The target is a protein of the invasion-associated locus B family from Alphaproteobacteria, and the sequence used here may represent a single domain.

Target sequence: MSILPARTFLTGLGAVAFAIATLPAGAQQTSPARSTHGAWSIICDIPAGATGEQCVMMQNVVAEDRPEVGLSVVVLKTADNKAEILRVLAPLGVLLPNGLGLNVDGKDIGRAYFVRCFQDGCYAEVILEEPLLETLKTGTSATFIVFQTPEEGIGIPVDLKGFGEGFAALP

The binder is a nanobody (VHH) with this starting sequence: EVQLVESGGGLVQPGRSLTLSCAASGSSLRLSWSGWYRQAPGKQRELVAAILDFFIRYADSVKGRFTISRDNAKNSIYLQMNSLRPEDTALYYCARRDLINIDIIYWGQGTQVTVSS

Predicted complex (target, then binder):
Amino acid sequence: MSILPARTFLTGLGAVAFAIATLPAGAQQTSPARSTHGAWSIICDIPAGATGEQCVMMQNVVAEDRPEVGLSVVVLKTADNKAEILRVLAPLGVLLPNGLGLNVDGKDIGRAYFVRCFQDGCYAEVILEEPLLETLKTGTSATFIVFQTPEEGIGIPVDLKGFGEGFAALP
Amino acid sequence: EVQLVESGGGLVQPGRSLTLSCAASGSSLRLSWSGWYRQAPGKQRELVAAILDFFIRYADSVKGRFTISRDNAKNSIYLQMNSLRPEDTALYYCARRDLINIDIIYWGQGTQVTVSS
Repeated sequence: MSILPARTFLTGLGAVAFAIATLPAGAQQTSPARSTHGAWSIICDIPAGATGEQCVMMQNVVAEDRPEVGLSVVVLKTADNKAEILRVLAPLGVLLPNGLGLNVDGKDIGRAYFVRCFQDGCYAEVILEEPLLETLKTGTSATFIVFQTPEEGIGIPVDLKGFGEGFAALP
Repeated sequence: EVQLVESGGGLVQPGRSLTLSCAASGSSLRLSWSGWYRQAPGKQRELVAAILDFFIRYADSVKGRFTISRDNAKNSIYLQMNSLRPEDTALYYCARRDLINIDIIYWGQGTQVTVSS
């Protein structure tokens, strides 16, 4: 007399092939950036019809007291690879003749002037020649000054931490 | 080739909501200003909303009613349109402006939104 309760597991069948395993390739991985260097992101893409990858280094910032006033700060190489450009997208309604002021760690570096406006904003540019590039690589903080009137400039801080490393990583 | 395909348009009553979608192929939306433009009959095409990463801009006429978003995994942007008005009636276009050559803009074919009782 010996009782082993063999519990037979009657598995219902679960041969239910849920054909709804059409899970989207659930790891369609969107790396948010190719790399991140402090406050700067390297973002790359291969446009249709292009033979090579195109990359930028960028930071998006807003004014501390006026979050509706923001800048996209972009570093890129020109299409002919002969220059590096600092390009800043500013909102519409800015005063164009004054350009975009630049201060690095309390020092006035000068102005970048607007080159064109579209409905998405106004673009200012400056070529990153060696003196300006060295200033940005060694600085701690930049402030862009946007003029909405001749008397009123709005300072928008841009973090330079990681700028040098990001620039070196920009292909 | 870069292609932008809009969907989600239709006929809707005033005060209702609608969601537009734009799927991109042939290039990532991440290296672009991507957004929604609209053109009503007899009017110029106007920007409605644009997104670059998390940085967002809206036309004044839609602030507080419309919300743009991006899903990088689906390479798509969306426009949530709440509290729709008859003056929102237009052909809505998805568009992409290249960040490296800012003179290049790609357009979708458009999706019609009609707000009428």

The site lies across several strands and their neighbouring loops. On the strands the target presents the hydrophobic I43, V56, M58 and L89, the aromatic F118 and Y123, and the charged D45, R87 and R116. Its loops supply P47, A48, Q119 and D120. Numbering is sequential along each chain and follows no antibody scheme.

All structures and effects on binding described here are estimates from a structure prediction model, and none has been measured. Each variant is made from the best design so far, called the template, and compared with it.

The first variant carries R30M in CDR1. The original arginine donates a hydrogen bond to the backbone of target S31 and lies against target P32 and I43. The predicted effect on the binder's hold is neither tighter nor looser, and the template stays. The methionine finds no lasting partner, the pose shifts, and target D45 loses its hydrogen bond with binder S27 and its salt bridge with binder R96. These contacts all appear dispensable in the starting design.

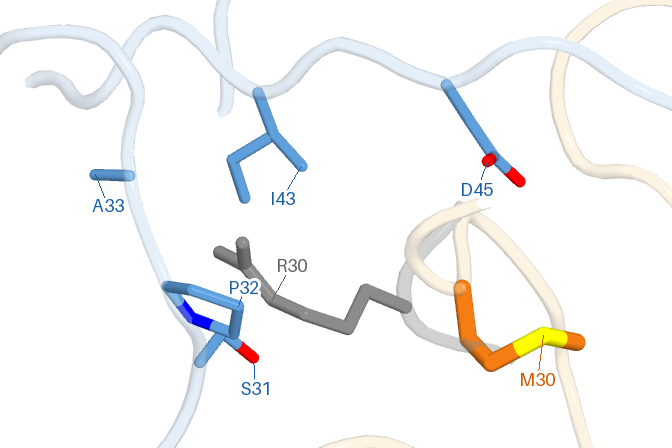
R30M beside target S31, P32, I43 and D45, with the old side chain in gray, the new one in orange and target residues in blue. Dashes in these pictures mark polar contacts in a single prediction; only those that persist from model to model count as bonds in the text.

I102Y/D103Y alters two neighbours in CDR3. The isoleucine sits among target R87, R116, F118 and Y123, and the aspartate forms a salt bridge with the same R116. The pair is predicted to be an impairment and is dropped. Binder Y102 leaves target R116 and adds a hydrogen bond to target E125, while binder Y103 merely leans on that arginine. The pose shifts, and the same two links to target D45 break. Losing the charge pair at position 103 is a plausible cause, although the bulk of two tyrosines may also matter.

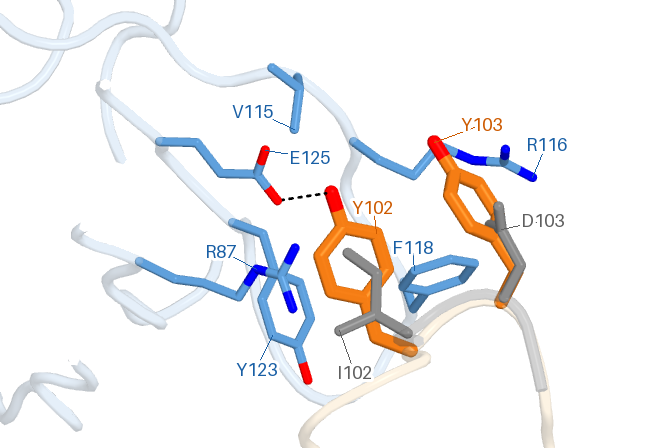
I102Y/D103Y with target R87, R116, F118, Y123 and E125.

In CDR2, D53Y/F55N replaces an aspartate that grazes target N60 and a phenylalanine that covers target N60, G70 and L71. Once both edits are introduced, the binder is expected to be neither tighter nor weaker, so neither is kept. The tyrosine reaches target I43 and M58, the asparagine hydrogen-bonds to target S72, and binder R57 gains a hydrogen bond to the backbone of target G70. These gains may simply offset the loss of the phenyl ring.

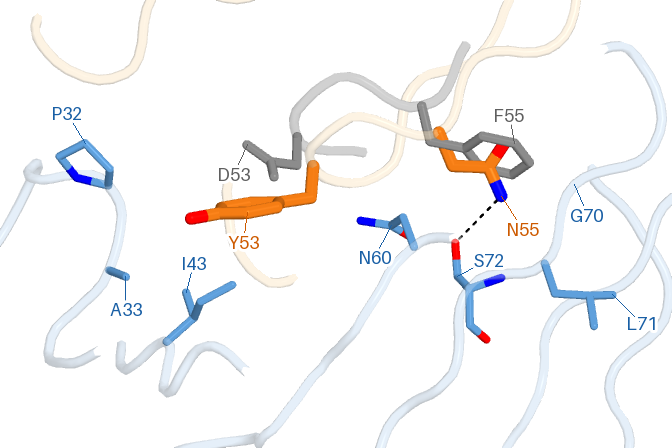
D53Y/F55N with target I43, N60, G70, L71 and S72.

R57F puts an aromatic ring in place of a CDR2 arginine that only skims target D120. The computed hold on the target is looser, and the edit is discarded. The phenylalanine makes no stable contact, and binder I102 parts from target R116. A positive charge near the target's aspartate may help even without a salt bridge, but so faint a contact leaves the explanation uncertain.

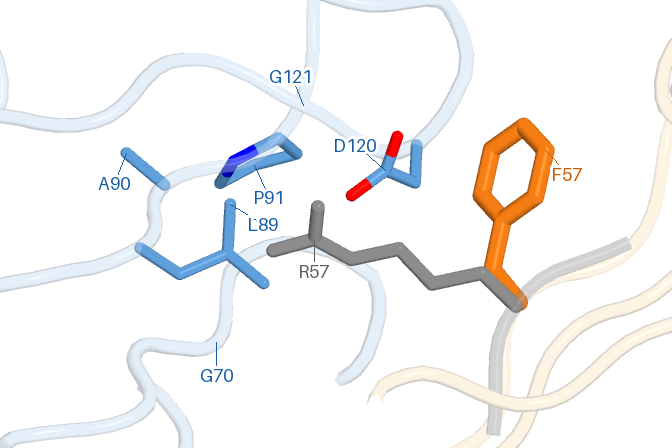
R57F with target G70, L89, P91 and D120.

G26V adds a side chain in CDR1, where the glycine has only glancing contact with target I46. The prediction is a probable wash, and the glycine stays. The valine brushes target I46 and A48, and binder V2 settles against that alanine. The position seems to lie at the rim, where a small branched group fits but buries little surface.

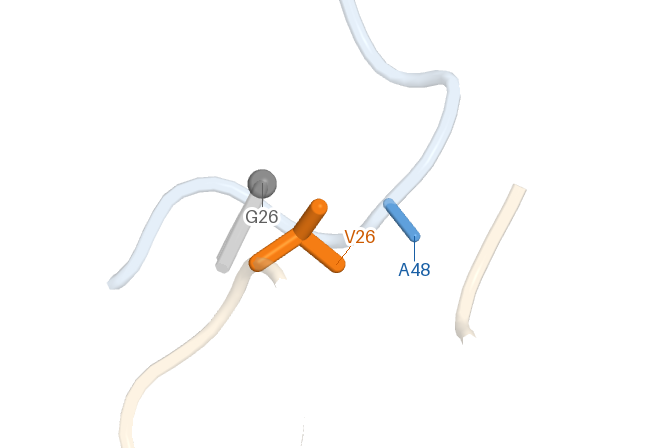
G26V near target A48.

S28N changes a CDR1 serine that engages target D45 through a backbone hydrogen bond. With this edit the modelled binder becomes neither stronger nor weaker, and the template is unchanged. The asparagine rests against target D45, whose bonds to binder S27 and R96 disappear, and binder I102 again leaves target R116. As with R30M, the polar network around the aspartate loosens at no evident cost, perhaps because water can replace it.

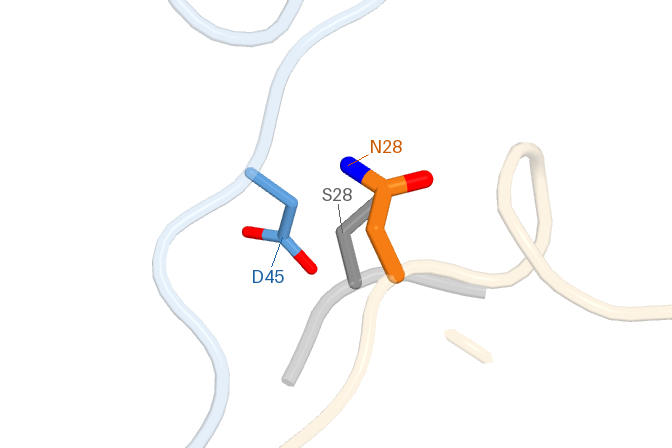
S28N beside target D45.

S27Y/D103P edits two loops at once. The CDR1 serine hydrogen-bonds to target D45, and the CDR3 aspartate pairs with target R116. The predicted hold is far looser, and both edits are set aside. The tyrosine lies on target I46 and P47, the proline scarcely reaches target R116 and F118, and binder R96 loses its salt bridge. Since the links to target D45 have twice been given up harmlessly, suspicion falls on D103P, which removes a charge and constrains the backbone. Neither edit is tested alone, however.

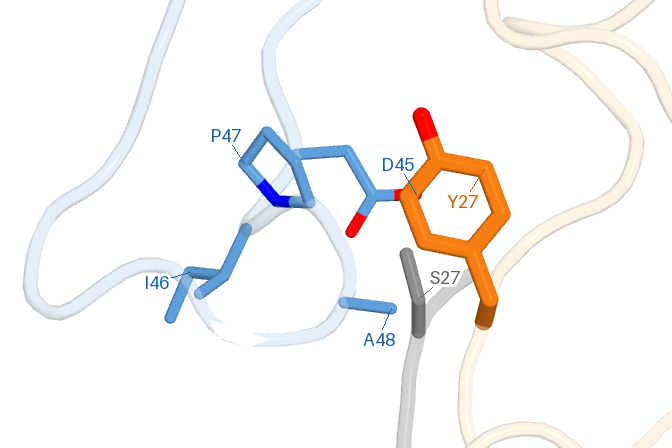
The S27Y edit with target D45, I46, P47 and A48.

L31H replaces a CDR1 leucine that lies along target I43, C44 and D45. The edit is a predicted improvement, and this variant becomes the template. The histidine keeps contact with target I43 and adds target M58. In the shifted pose, binder L99 moves onto target I43, D45 and V56, while two backbone hydrogen bonds are lost, from binder S28 to target D45 and from binder L99 to target R87. The benefit may owe as much to CDR3 covering this largely hydrophobic patch as to the histidine itself.

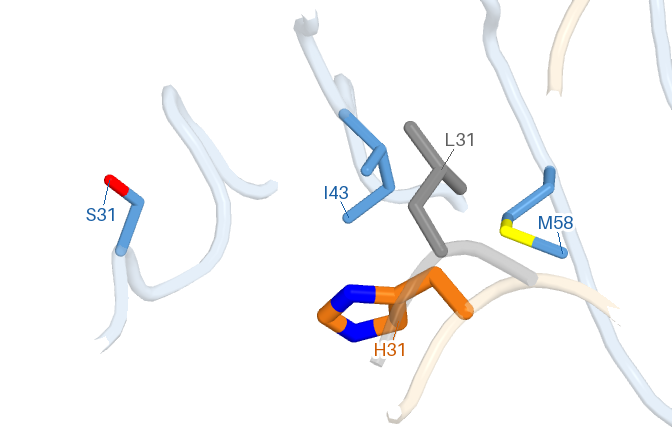
L31H with target S31, I43 and M58, the old binder superimposed on the new pose.

W33I shrinks a CDR1 side chain that touches target L89 and D120. Once it is introduced, the design becomes a tighter binder by prediction, and the edit joins L31H in the template. The isoleucine has the same two partners, but the pose adjusts. Binder R45 makes a backbone hydrogen bond to target Q119, binder L99 withdraws from target D45, and binder D98 comes close to that like-charged residue. The smaller side chain probably lets the two surfaces seat better, enough to outweigh any repulsion.

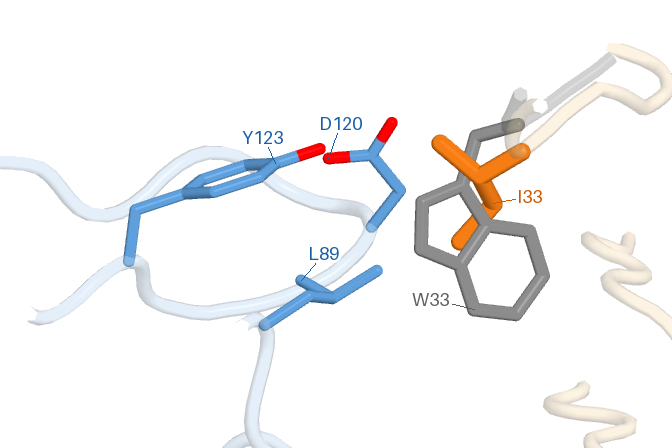
W33I with target L89, D120 and Y123.

R97Y/Y106W returns to CDR3. The arginine lies against target F118 and Y123 and forms a salt bridge with target D120, while the tyrosine touches target A48 and hydrogen-bonds to its backbone. The computed effect is a much looser hold, and the template stands. Binder Y97 hydrogen-bonds to target D120 but gives up both aromatic contacts, and binder W106 rests on target P47 and A48 without the hydrogen bond. The pose moves, separating binder R45 from target Q119. Either edit could contribute, though the arginine appears to have more to lose.

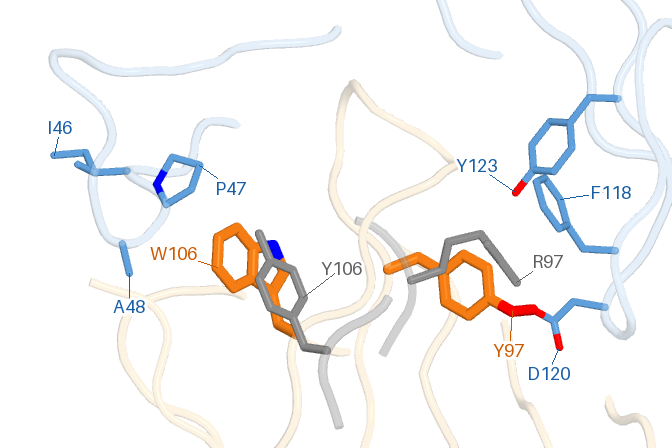
R97Y/Y106W with target P47, A48, F118, D120 and Y123.

R97E changes that arginine alone, reversing the charge next to target F118, D120 and Y123. The prediction is a severe impairment, and the edit is rejected. The glutamate hydrogen-bonds to target Y123 but faces the negative charge of target D120, and the pose again shifts at the expense of the bond to target Q119. Arginine probably suits this spot because its flat, positive head can both lie against aromatic rings and pair with a carboxylate. Neither tyrosine nor glutamate offers that combination.

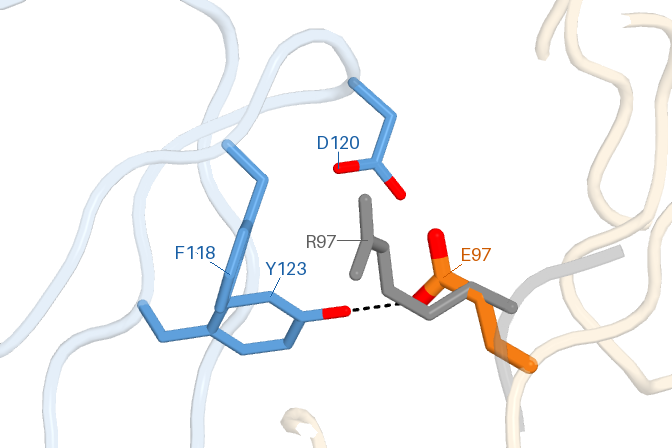
R97E with target F118, D120 and Y123.

F55L/I105Q combines edits in CDR2 and CDR3. In the current template the phenylalanine rests on target G70, and the isoleucine has no regular partner. With both edits in place the binder is expected to be tighter, and both are carried forward. The leucine still covers target G70, and the glutamine just reaches target D120. Binder D98 trades its unfavourable approach to target D45 for a hydrogen bond to the backbone of target A48. Binder I102 regains target R116, while binder Y106 no longer lies against the alanine. Relief of charge repulsion may explain the gain, but it cannot be credited to either edit alone.

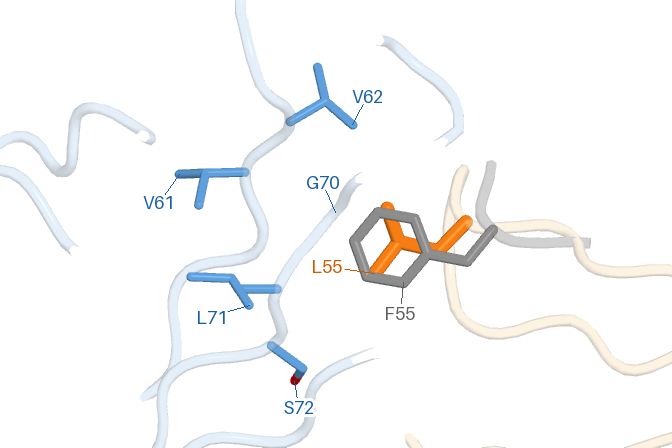
The F55L edit with target V61, V62, G70, L71 and S72.

I104Y enlarges a CDR3 residue that sits against target A48. The modelled hold is about the same, so the isoleucine is retained. The tyrosine meets the same alanine, and binder I100 picks up target V56. So small a partner presumably offers little extra surface for a larger ring to bury.

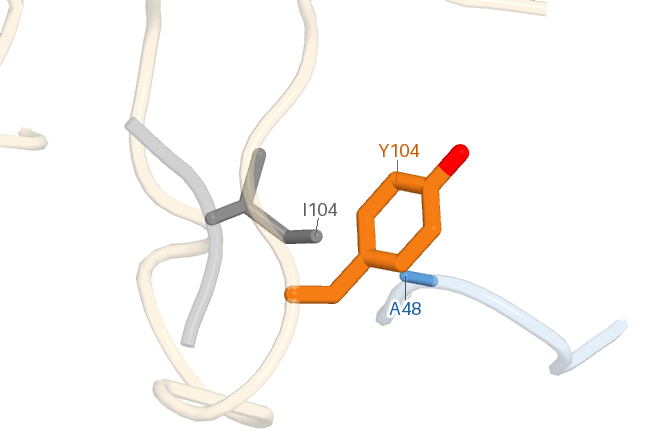
I104Y beside target A48.

R96K keeps the positive charge of a CDR3 residue that forms a salt bridge with target D45. It is computed to be a wash and is not adopted. The lysine makes only marginal contact with the aspartate, while binder R57 comes to rest on target L92. This agrees with the earlier signs that this particular salt bridge contributes little.

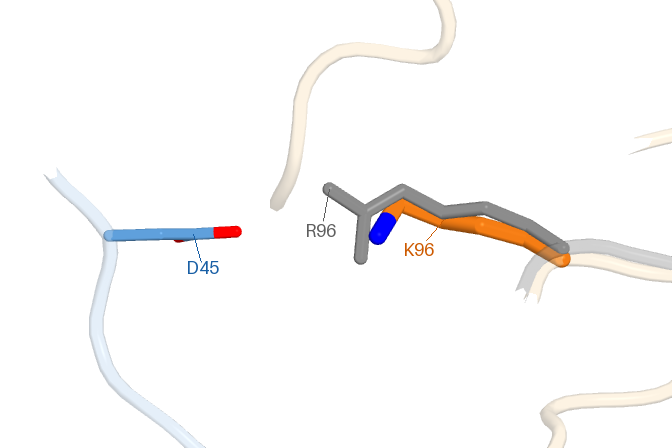
R96K beside target D45.

L55T puts a shorter, more polar side chain in CDR2, where the leucine covers target G70. Once it is introduced, the design becomes a weaker binder by prediction, and the leucine stays. The threonine only grazes target V62, P67, E68 and G70. Binder F54 lifts off target N60 and V61, and binder D98 off target P47, although binder H31 and D53 gain contact with target M58 and N60, respectively. The leucine may brace its aromatic neighbour. Polarity alone is a doubtful explanation, since asparagine is tolerated here alongside D53Y in the starting design.

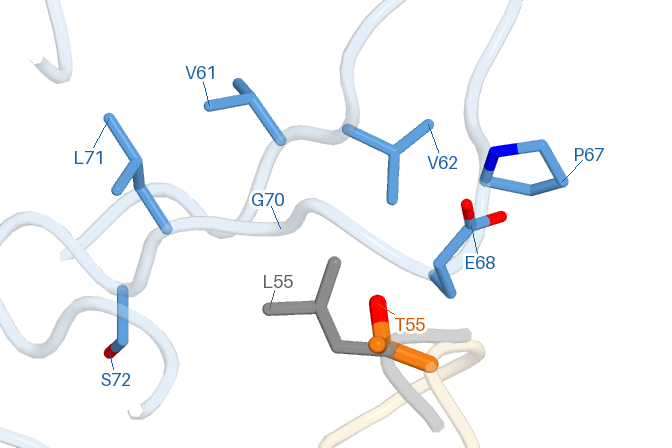
L55T with target V61, V62, P67, E68 and G70.

The best design overall carries L31H/W33I/F55L/I105Q. It is predicted to bind far better than the starting nanobody, and its interface is modelled with confidence.

Final sequence: EVQLVESGGGLVQPGRSLTLSCAASGSSLRHSISGWYRQAPGKQRELVAAILDFLIRYADSVKGRFTISRDNAKNSIYLQMNSLRPEDTALYYCARRDLINIDIQYWGQGTQVTVSS

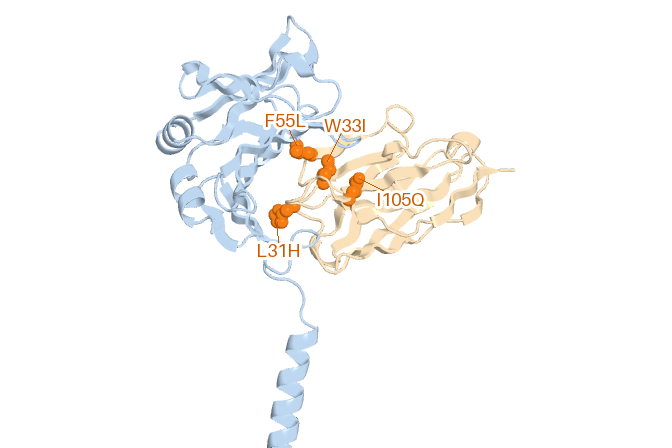
The whole final complex, with the target in pale blue, the binder in pale orange and the side chains that differ from the start as orange spheres.

Against this target, the predictions favor an interface centred on CDR3. The clearest preference is for arginine at binder position 97, facing target F118, Y123 and D120. Aspartate at binder 103, opposite target R116, also seems valuable, though that evidence comes only from paired edits. Around these charges, the aliphatic binder residues L99, I100, I102 and I104 cover the strands and the target loop at P47 and A48. The binder's framework residues Y37, R45 and L47 hold target Q119, but no variant tests them directly.

In the binder's other loops, the predictions favor moderate size: histidine over leucine at 31, isoleucine over tryptophan at 33, and leucine over threonine at 55 beside F54, with that leucine accompanied by glutamine at CDR3 position 105. Binder positions 26, 28, 30, 96 and 104 accept the single substitutions tried without clear predicted gain or loss. The changes to avoid are an acid at 97, phenylalanine in place of R57, threonine at 55, and the paired edits that strip the charge from 97 or 103.